Side-chain swaps in a nanobody modelled against an HD-GYP domain protein

The starting design was a nanobody (VHH) that sat against helices and loops of an HD-GYP domain-containing protein from an unclassified Armatimonadota bacterium. All structures and changes in binding described here were calculated, and none was measured.

Target sequence, possibly a single domain: MGMERTDRGELQRAYQQTIDALVTAAGQRDRTAEGHSLRVTRYSMAIGRALELAVVDLTNLKYAAGLHDIGKVAISRKILNKLGKLTNEEFAIMKQHSTMAIRILEKVDGLRGAVPLIKHHHERFDGKGYPDALAGSAIPLGSRIIAVAEAFDILTSDVPWRDALDQKSALEEMGACAGTQFDPQLVAAFRTALDGGFVER

Starting nanobody: QVQLVESGGGLVQAGGSLRLSCAASGFISGFSDMAWYRQAPGKEREWVAAIIGFSGSLKYADSVKGRFTISRDNAKNTVYLQMNSLKPEDTAVYYCYVLGSIEYWGQGTQVTVSA

The predicted pose of the binder on its target:
Amino acid sequence: MGMERTDRGELQRAYQQTIDALVTAAGQRDRTAEGHSLRVTRYSMAIGRALELAVVDLTNLKYAAGLHDIGKVAISRKILNKLGKLTNEEFAIMKQHSTMAIRILEKVDGLRGAVPLIKHHHERFDGKGYPDALAGSAIPLGSRIIAVAEAFDILTSDVPWRDALDQKSALEEMGACAGTQFDPQLVAAFRTALDGGFVER
Amino acid sequence: QVQLVESGGGLVQAGGSLRLSCAASGFISGFSDMAWYRQAPGKEREWVAAIIGFSGSLKYADSVKGRFTISRDNAKNTVYLQMNSLKPEDTAVYYCYVLGSIEYWGQGTQVTVSA
């Protein structure tokens, strides 16, 4: 009786520790000290809070944003080991990187709500994305949120040939793609959250 | 994901021209920057030319300005580097590069410029 409840509590803690370890490992493979995955998570959560998502949905969003690239690391190591040009078949496997994350995470029960969000975070609002070419509201809301957050991080990051855009300029570029690449409501929600000072970089 | 395959390298005399091509097999986000890097023997890999994804703006390293032109053909999913007025110091392996959520690199193509 008491042992089963204690075991359940210990399993939940070990489970949370496993999730935290996976998120940490994914973040440590980012290119920057601040971590791409950490910033995408912060931006995603700001949008989710602005939409007043329920705690369960915010939790799923947090895990999905933090883990959205975990499958890419596995594919990258396989590609590096192959030394050479990918075949068309190997490229098809690379196109499935969001789907590969499902295979890694399906074994962790508390991540089931996050799995569809990770699977579809490269879908485009206009239906020209992958893996399933979902369009509009057929794309899970958390996936649409992560797509906005990810694009913003790319635009606001330095590279050798250009400085990071400031927030206003990045949002203007993303606004030009509202209705095609991005959900227009989410671009607007993110702008409001940024203007209100609810997002740290 | 993206696979990048360069072609068009070779041996050319100083003052000559080459055109490099980079065929991308896969979806490239509209915000992804595309670039060419080069690496000469014993030197660090260096950026040469880039297309900024969101604006289409073209950027060049000082050492190649006025001689090199980067362009893309979206219908063919291909990036080009036109190299004119080549100098022996342009001798290097040239790499195609795409900045998405991670970095994608091609295998490289050798350019050798003889005196």

Residues are numbered sequentially along each chain, without an antibody numbering scheme. The nanobody's D33, A35, Y37, W47, A50, K59 and Y97 surrounded the target's W161, while its F31 and F54 lay on either side of the target's L155 and E173. CDR3 reached the target's R31 and E150. Each mutant was made from, and compared with, the best design so far, called the baseline.

The first mutant combined G26W in CDR1 with A50W and F54M in CDR2. G26 had no lasting target contact, A50 touched the target's W161, and F54 rested against its L155, R162, L165 and E173. Computed binding went down, and the complex could not be placed reliably. A tryptophan at position 50 may have crowded W161, but no single swap could be blamed.

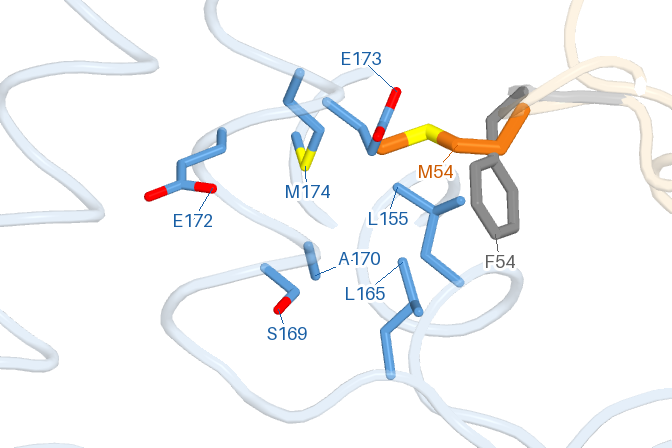
F54M overlaid on the baseline pose near the target's L155, L165 and E173, with the old side chain gray, the new one orange and target residues blue. The close-ups each come from a single predicted structure, whose polar contacts are dashed; the discussion ignores those that don't recur across predictions.

F31N replaced a CDR1 ring that lay among the target's L155, E173, M174, C177, Q181 and F182. Computed binding fell, leaving no dependable model of the complex. A polar amide was probably a poor occupant for this largely hydrophobic pocket.

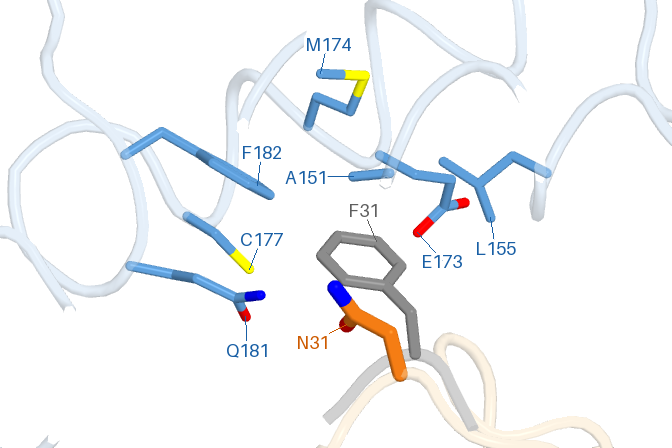
F31N overlaid on the baseline pose among the target's L155, M174, C177 and F182.

F31L put leucine in place of the same ring. Computed binding stayed about level, and the swap was not kept. Leucine touched only the target's C177 and F182, which suggested that a smaller hydrophobic side chain could serve here.

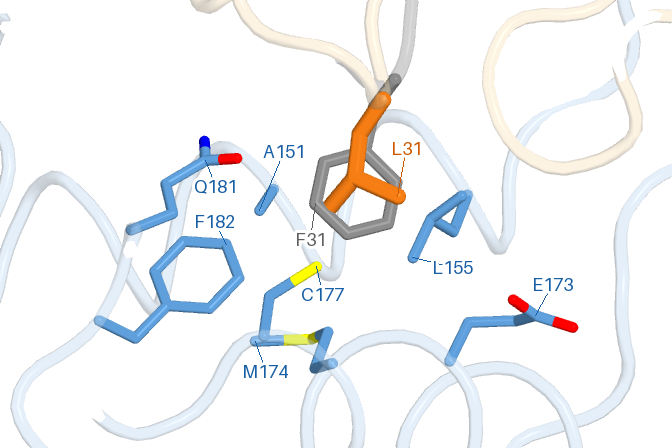
F31L with the target's L155, M174, C177 and F182.

D33Y changed the CDR1 aspartate that lay against the target's W161, hydrogen-bonded to it and formed a salt bridge with R162. Computed binding dropped, and the docking became uncertain. Tyrosine brought extra bulk and no negative charge to pair with the arginine, either of which could have mattered.

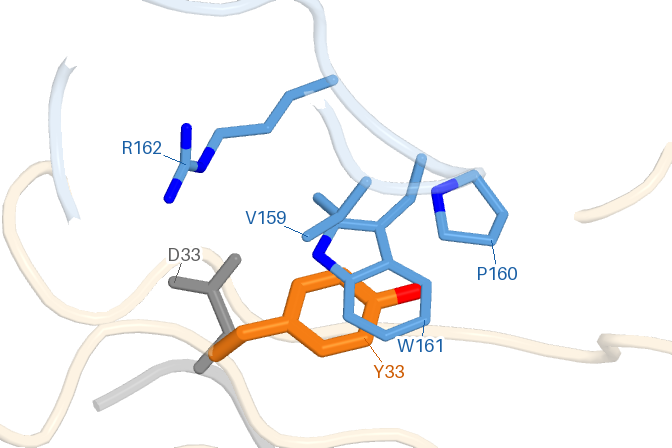
D33Y overlaid on the baseline pose beside the target's W161 and R162.

D33M offered the target's W161 and R162 a flexible, nonpolar chain in place of that aspartate. Computed binding went down, again without a trustworthy pose. As both a ring and a slender chain had fared poorly, the loss of the carboxylate's polar bonds was the likelier common cause.

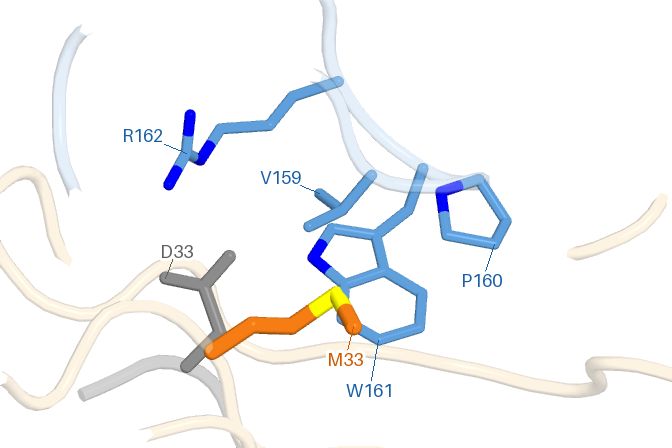
D33M overlaid on the baseline pose beside the target's W161 and R162.

S29R lengthened a CDR1 residue that only grazed the target's Q181. The result was lower computed binding and no reliable placement. The target's R124 and K128 lay nearby, so the added positive charge may have been repelled.

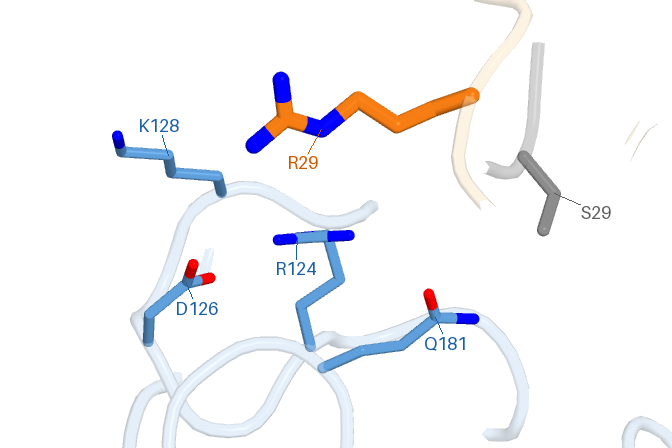
S29R overlaid on the baseline pose near the target's R124, K128 and Q181.

I102D altered a CDR3 isoleucine that had no consistent partner on the target. Computed binding went up, and this mutant became the baseline. The aspartate formed a salt bridge with the target's K72 and a hydrogen bond with H122, lying against both. These bonds apparently outweighed the cost of sitting close to the target's negatively charged D69.

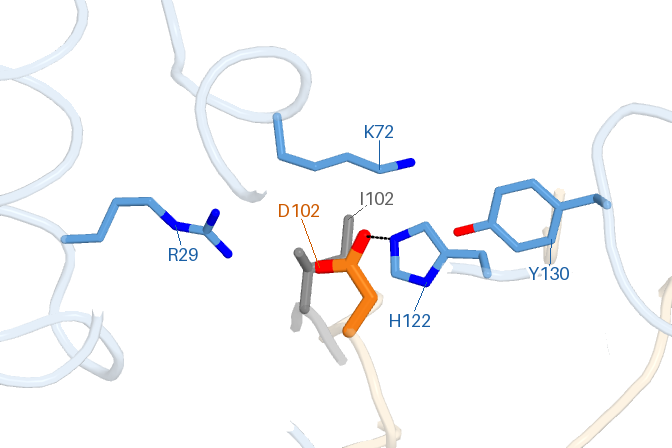
I102D, with the old binder overlaid on the new pose, near the target's K72, H122 and Y130.

F31L was then made in the design carrying D102, where F31 touched the target's A151, L155, Q181 and F182. Computed binding rose sharply, and the swap was carried forward. Leucine again met C177 and F182, and the nanobody's S29 gained a hydrogen bond to the target's Q181. The smaller side chain may have let CDR1 settle more favorably. Since the same swap had earlier been neutral, its value seemed to depend on the rest of the interface.

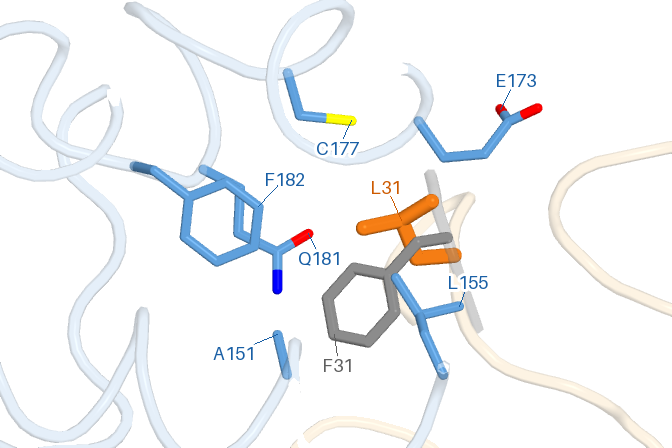
F31L with the target's A151, L155, C177, Q181 and F182.

A50V enlarged the small CDR2 residue that touched the target's W161. Computed binding went down steeply, and the baseline stood. Valine still met W161, but the pose shifted: the nanobody's K59 lost that tryptophan, and its L99 left the target's I154 for W161. The site probably had too little room for a branched side chain.

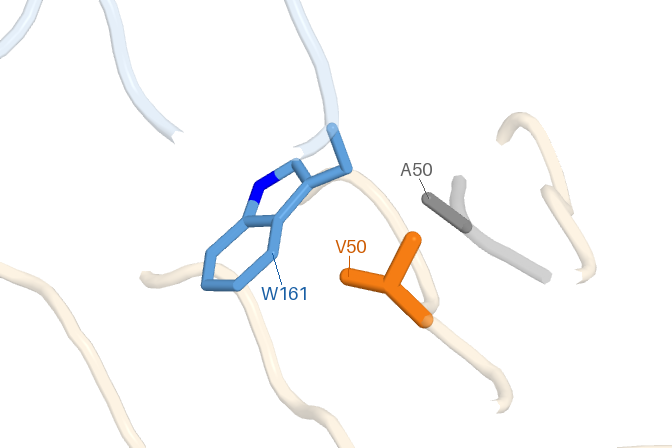
A50V beside the target's W161.

The next mutant carried M34I, F54Y and S101L. M34 made no regular target contact, F54 lay against the target's L155, R162, L165 and E173, and S101 in CDR3 hydrogen-bonded to its H122. Computed binding hardly moved, so the set was dropped. I34 remained out of contact, and Y54 kept the phenylalanine's partners. L101 touched the target's H122, A147, E150 and A151, but the hydrogen bonds from both S101 and D102 to H122 disappeared. New packing may have merely offset lost polar bonds.

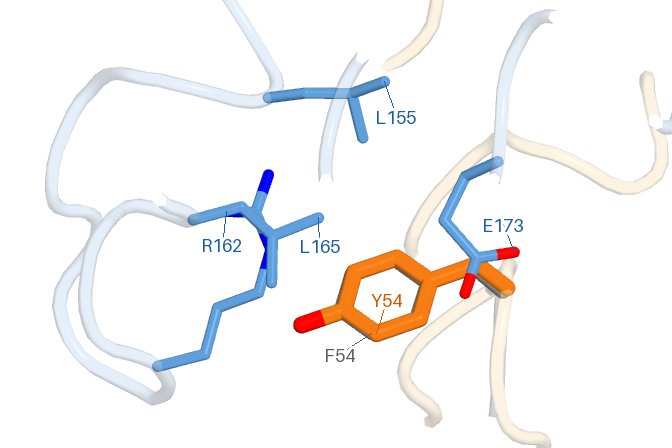
F54Y with the target's L155, R162, L165 and E173.

F27E, E103F and Y104L were tried together. F27 in CDR1 leaned on the target's R124 and K128, while in CDR3, E103 formed a salt bridge with the target's R31 and Y104 hydrogen-bonded to Y130. Computed binding was essentially unchanged, and none of the swaps was kept. All the new side chains had little or no contact with the target. The pose shifted, however, bringing the nanobody's V2 against Y130 and adding backbone hydrogen bonds from S101 to K72 and from D102 to Y130, which perhaps compensated.

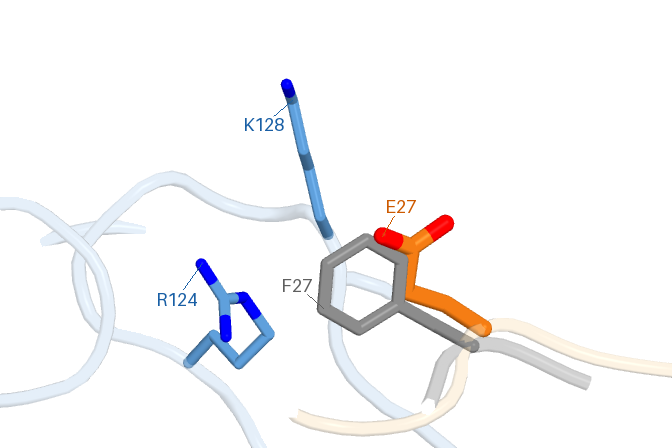
F27E near the target's R124 and K128.

F54W enlarged the ring lying on the target's L155, R162, L165 and E173. Computed binding held steady, as did the baseline. Tryptophan kept the same partners, and the nanobody's Y104 came to rest against the target's Y130. This patch appeared to accept a larger ring without rewarding it.

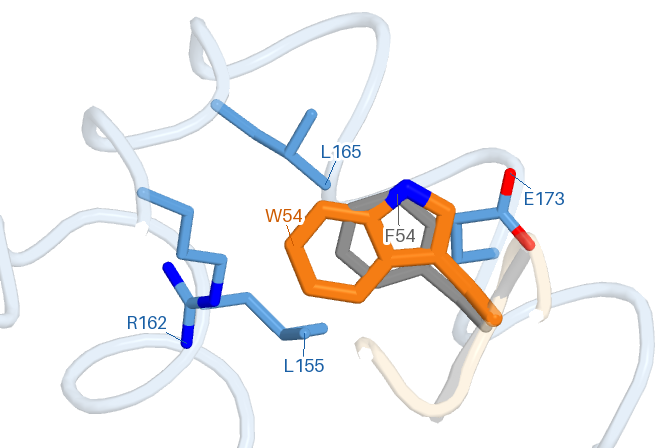
F54W with the target's L155, R162, L165 and E173.

G100D added a side chain to a CDR3 glycine that just brushed the target's I154. It made no appreciable difference to computed binding and was set aside. The aspartate also only skimmed I154, with no evident partner for its charge.

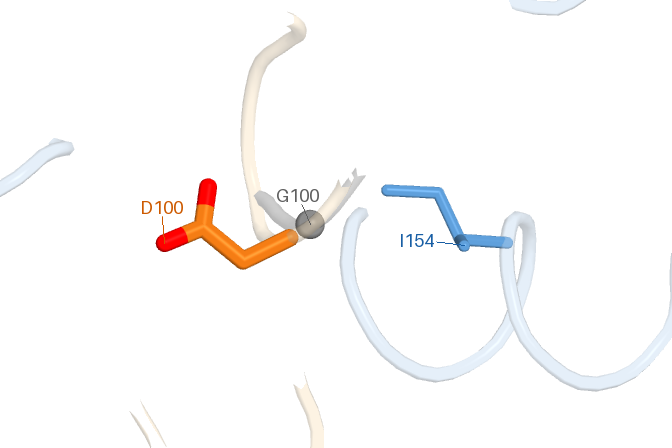
G100D beside the target's I154.

Another mutant joined F27D, S29Y and D102Q. F27 lay against the target's R124 and K128, S29 hydrogen-bonded to Q181, and D102 bonded to K72 and H122. Computed binding fell a long way, and the baseline was retained. D27 scarcely reached its neighbors, and Y29 had no stable contact. Q102 still touched K72 and hydrogen-bonded to H122 and Y130, but could form no salt bridge. Losing that bridge and the Q181 bond plausibly contributed, although the swaps were not tested separately.

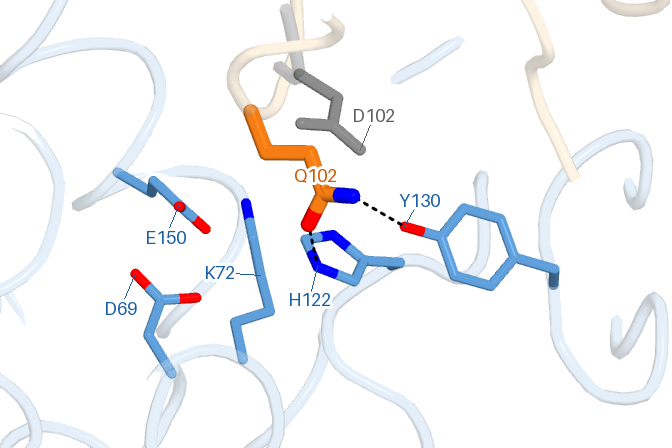
D102Q among the target's D69, K72, H122, Y130 and E150.

S32A, F54Y and G100D were then combined. S32 in CDR1 had no persistent target contact, F54 rested on the target's L155, R162, L165 and E173, and G100 brushed I154. Computed binding went up, and all three swaps entered the baseline. A32 stayed out of contact, Y54 kept the same partners, D100 grazed I154 and Q181, and the nanobody's L31 gained contact with the target's M174. These small changes did not clearly explain the rise. G100D had been neutral alone and F54Y had been part of a neutral set, but S32A was never isolated and could not be given the credit.

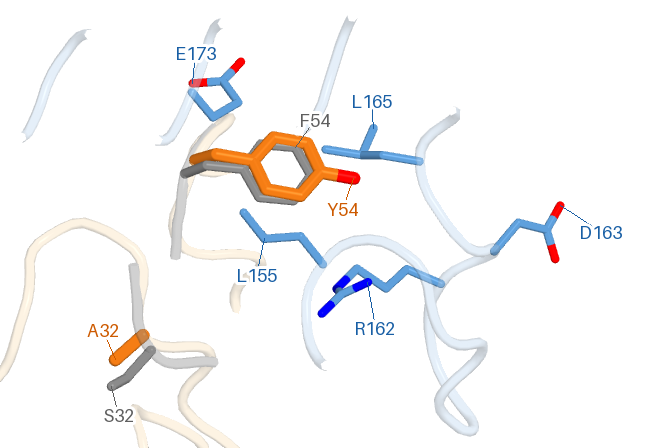
F54Y and S32A, shown with the target's L155, R162, L165 and E173.

A further mutant carried A50V, K59S and D100F. A50 and K59 both touched the target's W161, and D100 lightly met its I154 and Q181. Computed binding declined, so these swaps were discarded. V50 stayed against W161, but S59 hardly reached it, and the nanobody's A35 lost it. F100 settled against the target's A151, Q181 and F182, and S101 met E150, while the nanobody's L31 lost E173 and M174. The new ring may have competed with L31 for space, and A50V had already been unfavorable alone.

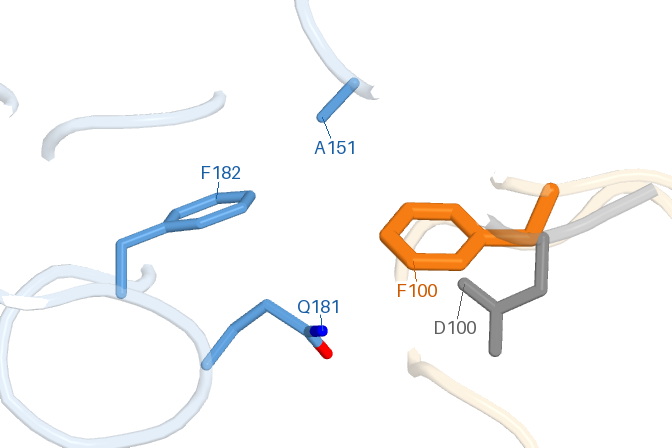
D100F with the target's A151, Q181 and F182.

The best design overall carried F31L, S32A, F54Y, G100D and I102D. Its computed binding was far above that of the starting design, and its interface was predicted with confidence.

Final nanobody: QVQLVESGGGLVQAGGSLRLSCAASGFISGLADMAWYRQAPGKEREWVAAIIGYSGSLKYADSVKGRFTISRDNAKNTVYLQMNSLKPEDTAVYYCYVLDSDEYWGQGTQVTVSA

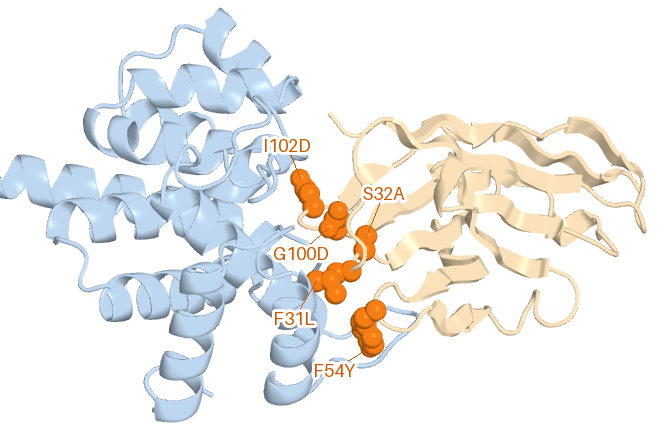
The final complex, with the target pale blue, the nanobody pale orange and side chains that differ from the start as orange spheres.

Taken together, the predictions favored a binder that enclosed the target's W161 with A35, Y37, W47, K59, Y97 and a small residue at position 50, with aspartate at 33 bonding to W161 and R162. The pocket at the target's M174, C177 and F182 called for a hydrophobic side chain at binder position 31, preferably leucine once D102 was present. That aspartate suited the target's K72 and H122, and serine at 29 suited its Q181. At binder position 54, phenylalanine, tyrosine and tryptophan all fitted the patch around the target's L155 and L165. The predictions argued against added bulk at binder position 50, loss of the carboxylate at 33, a polar amide at 31 and arginine at 29, and, less certainly, against removing the charge at 102.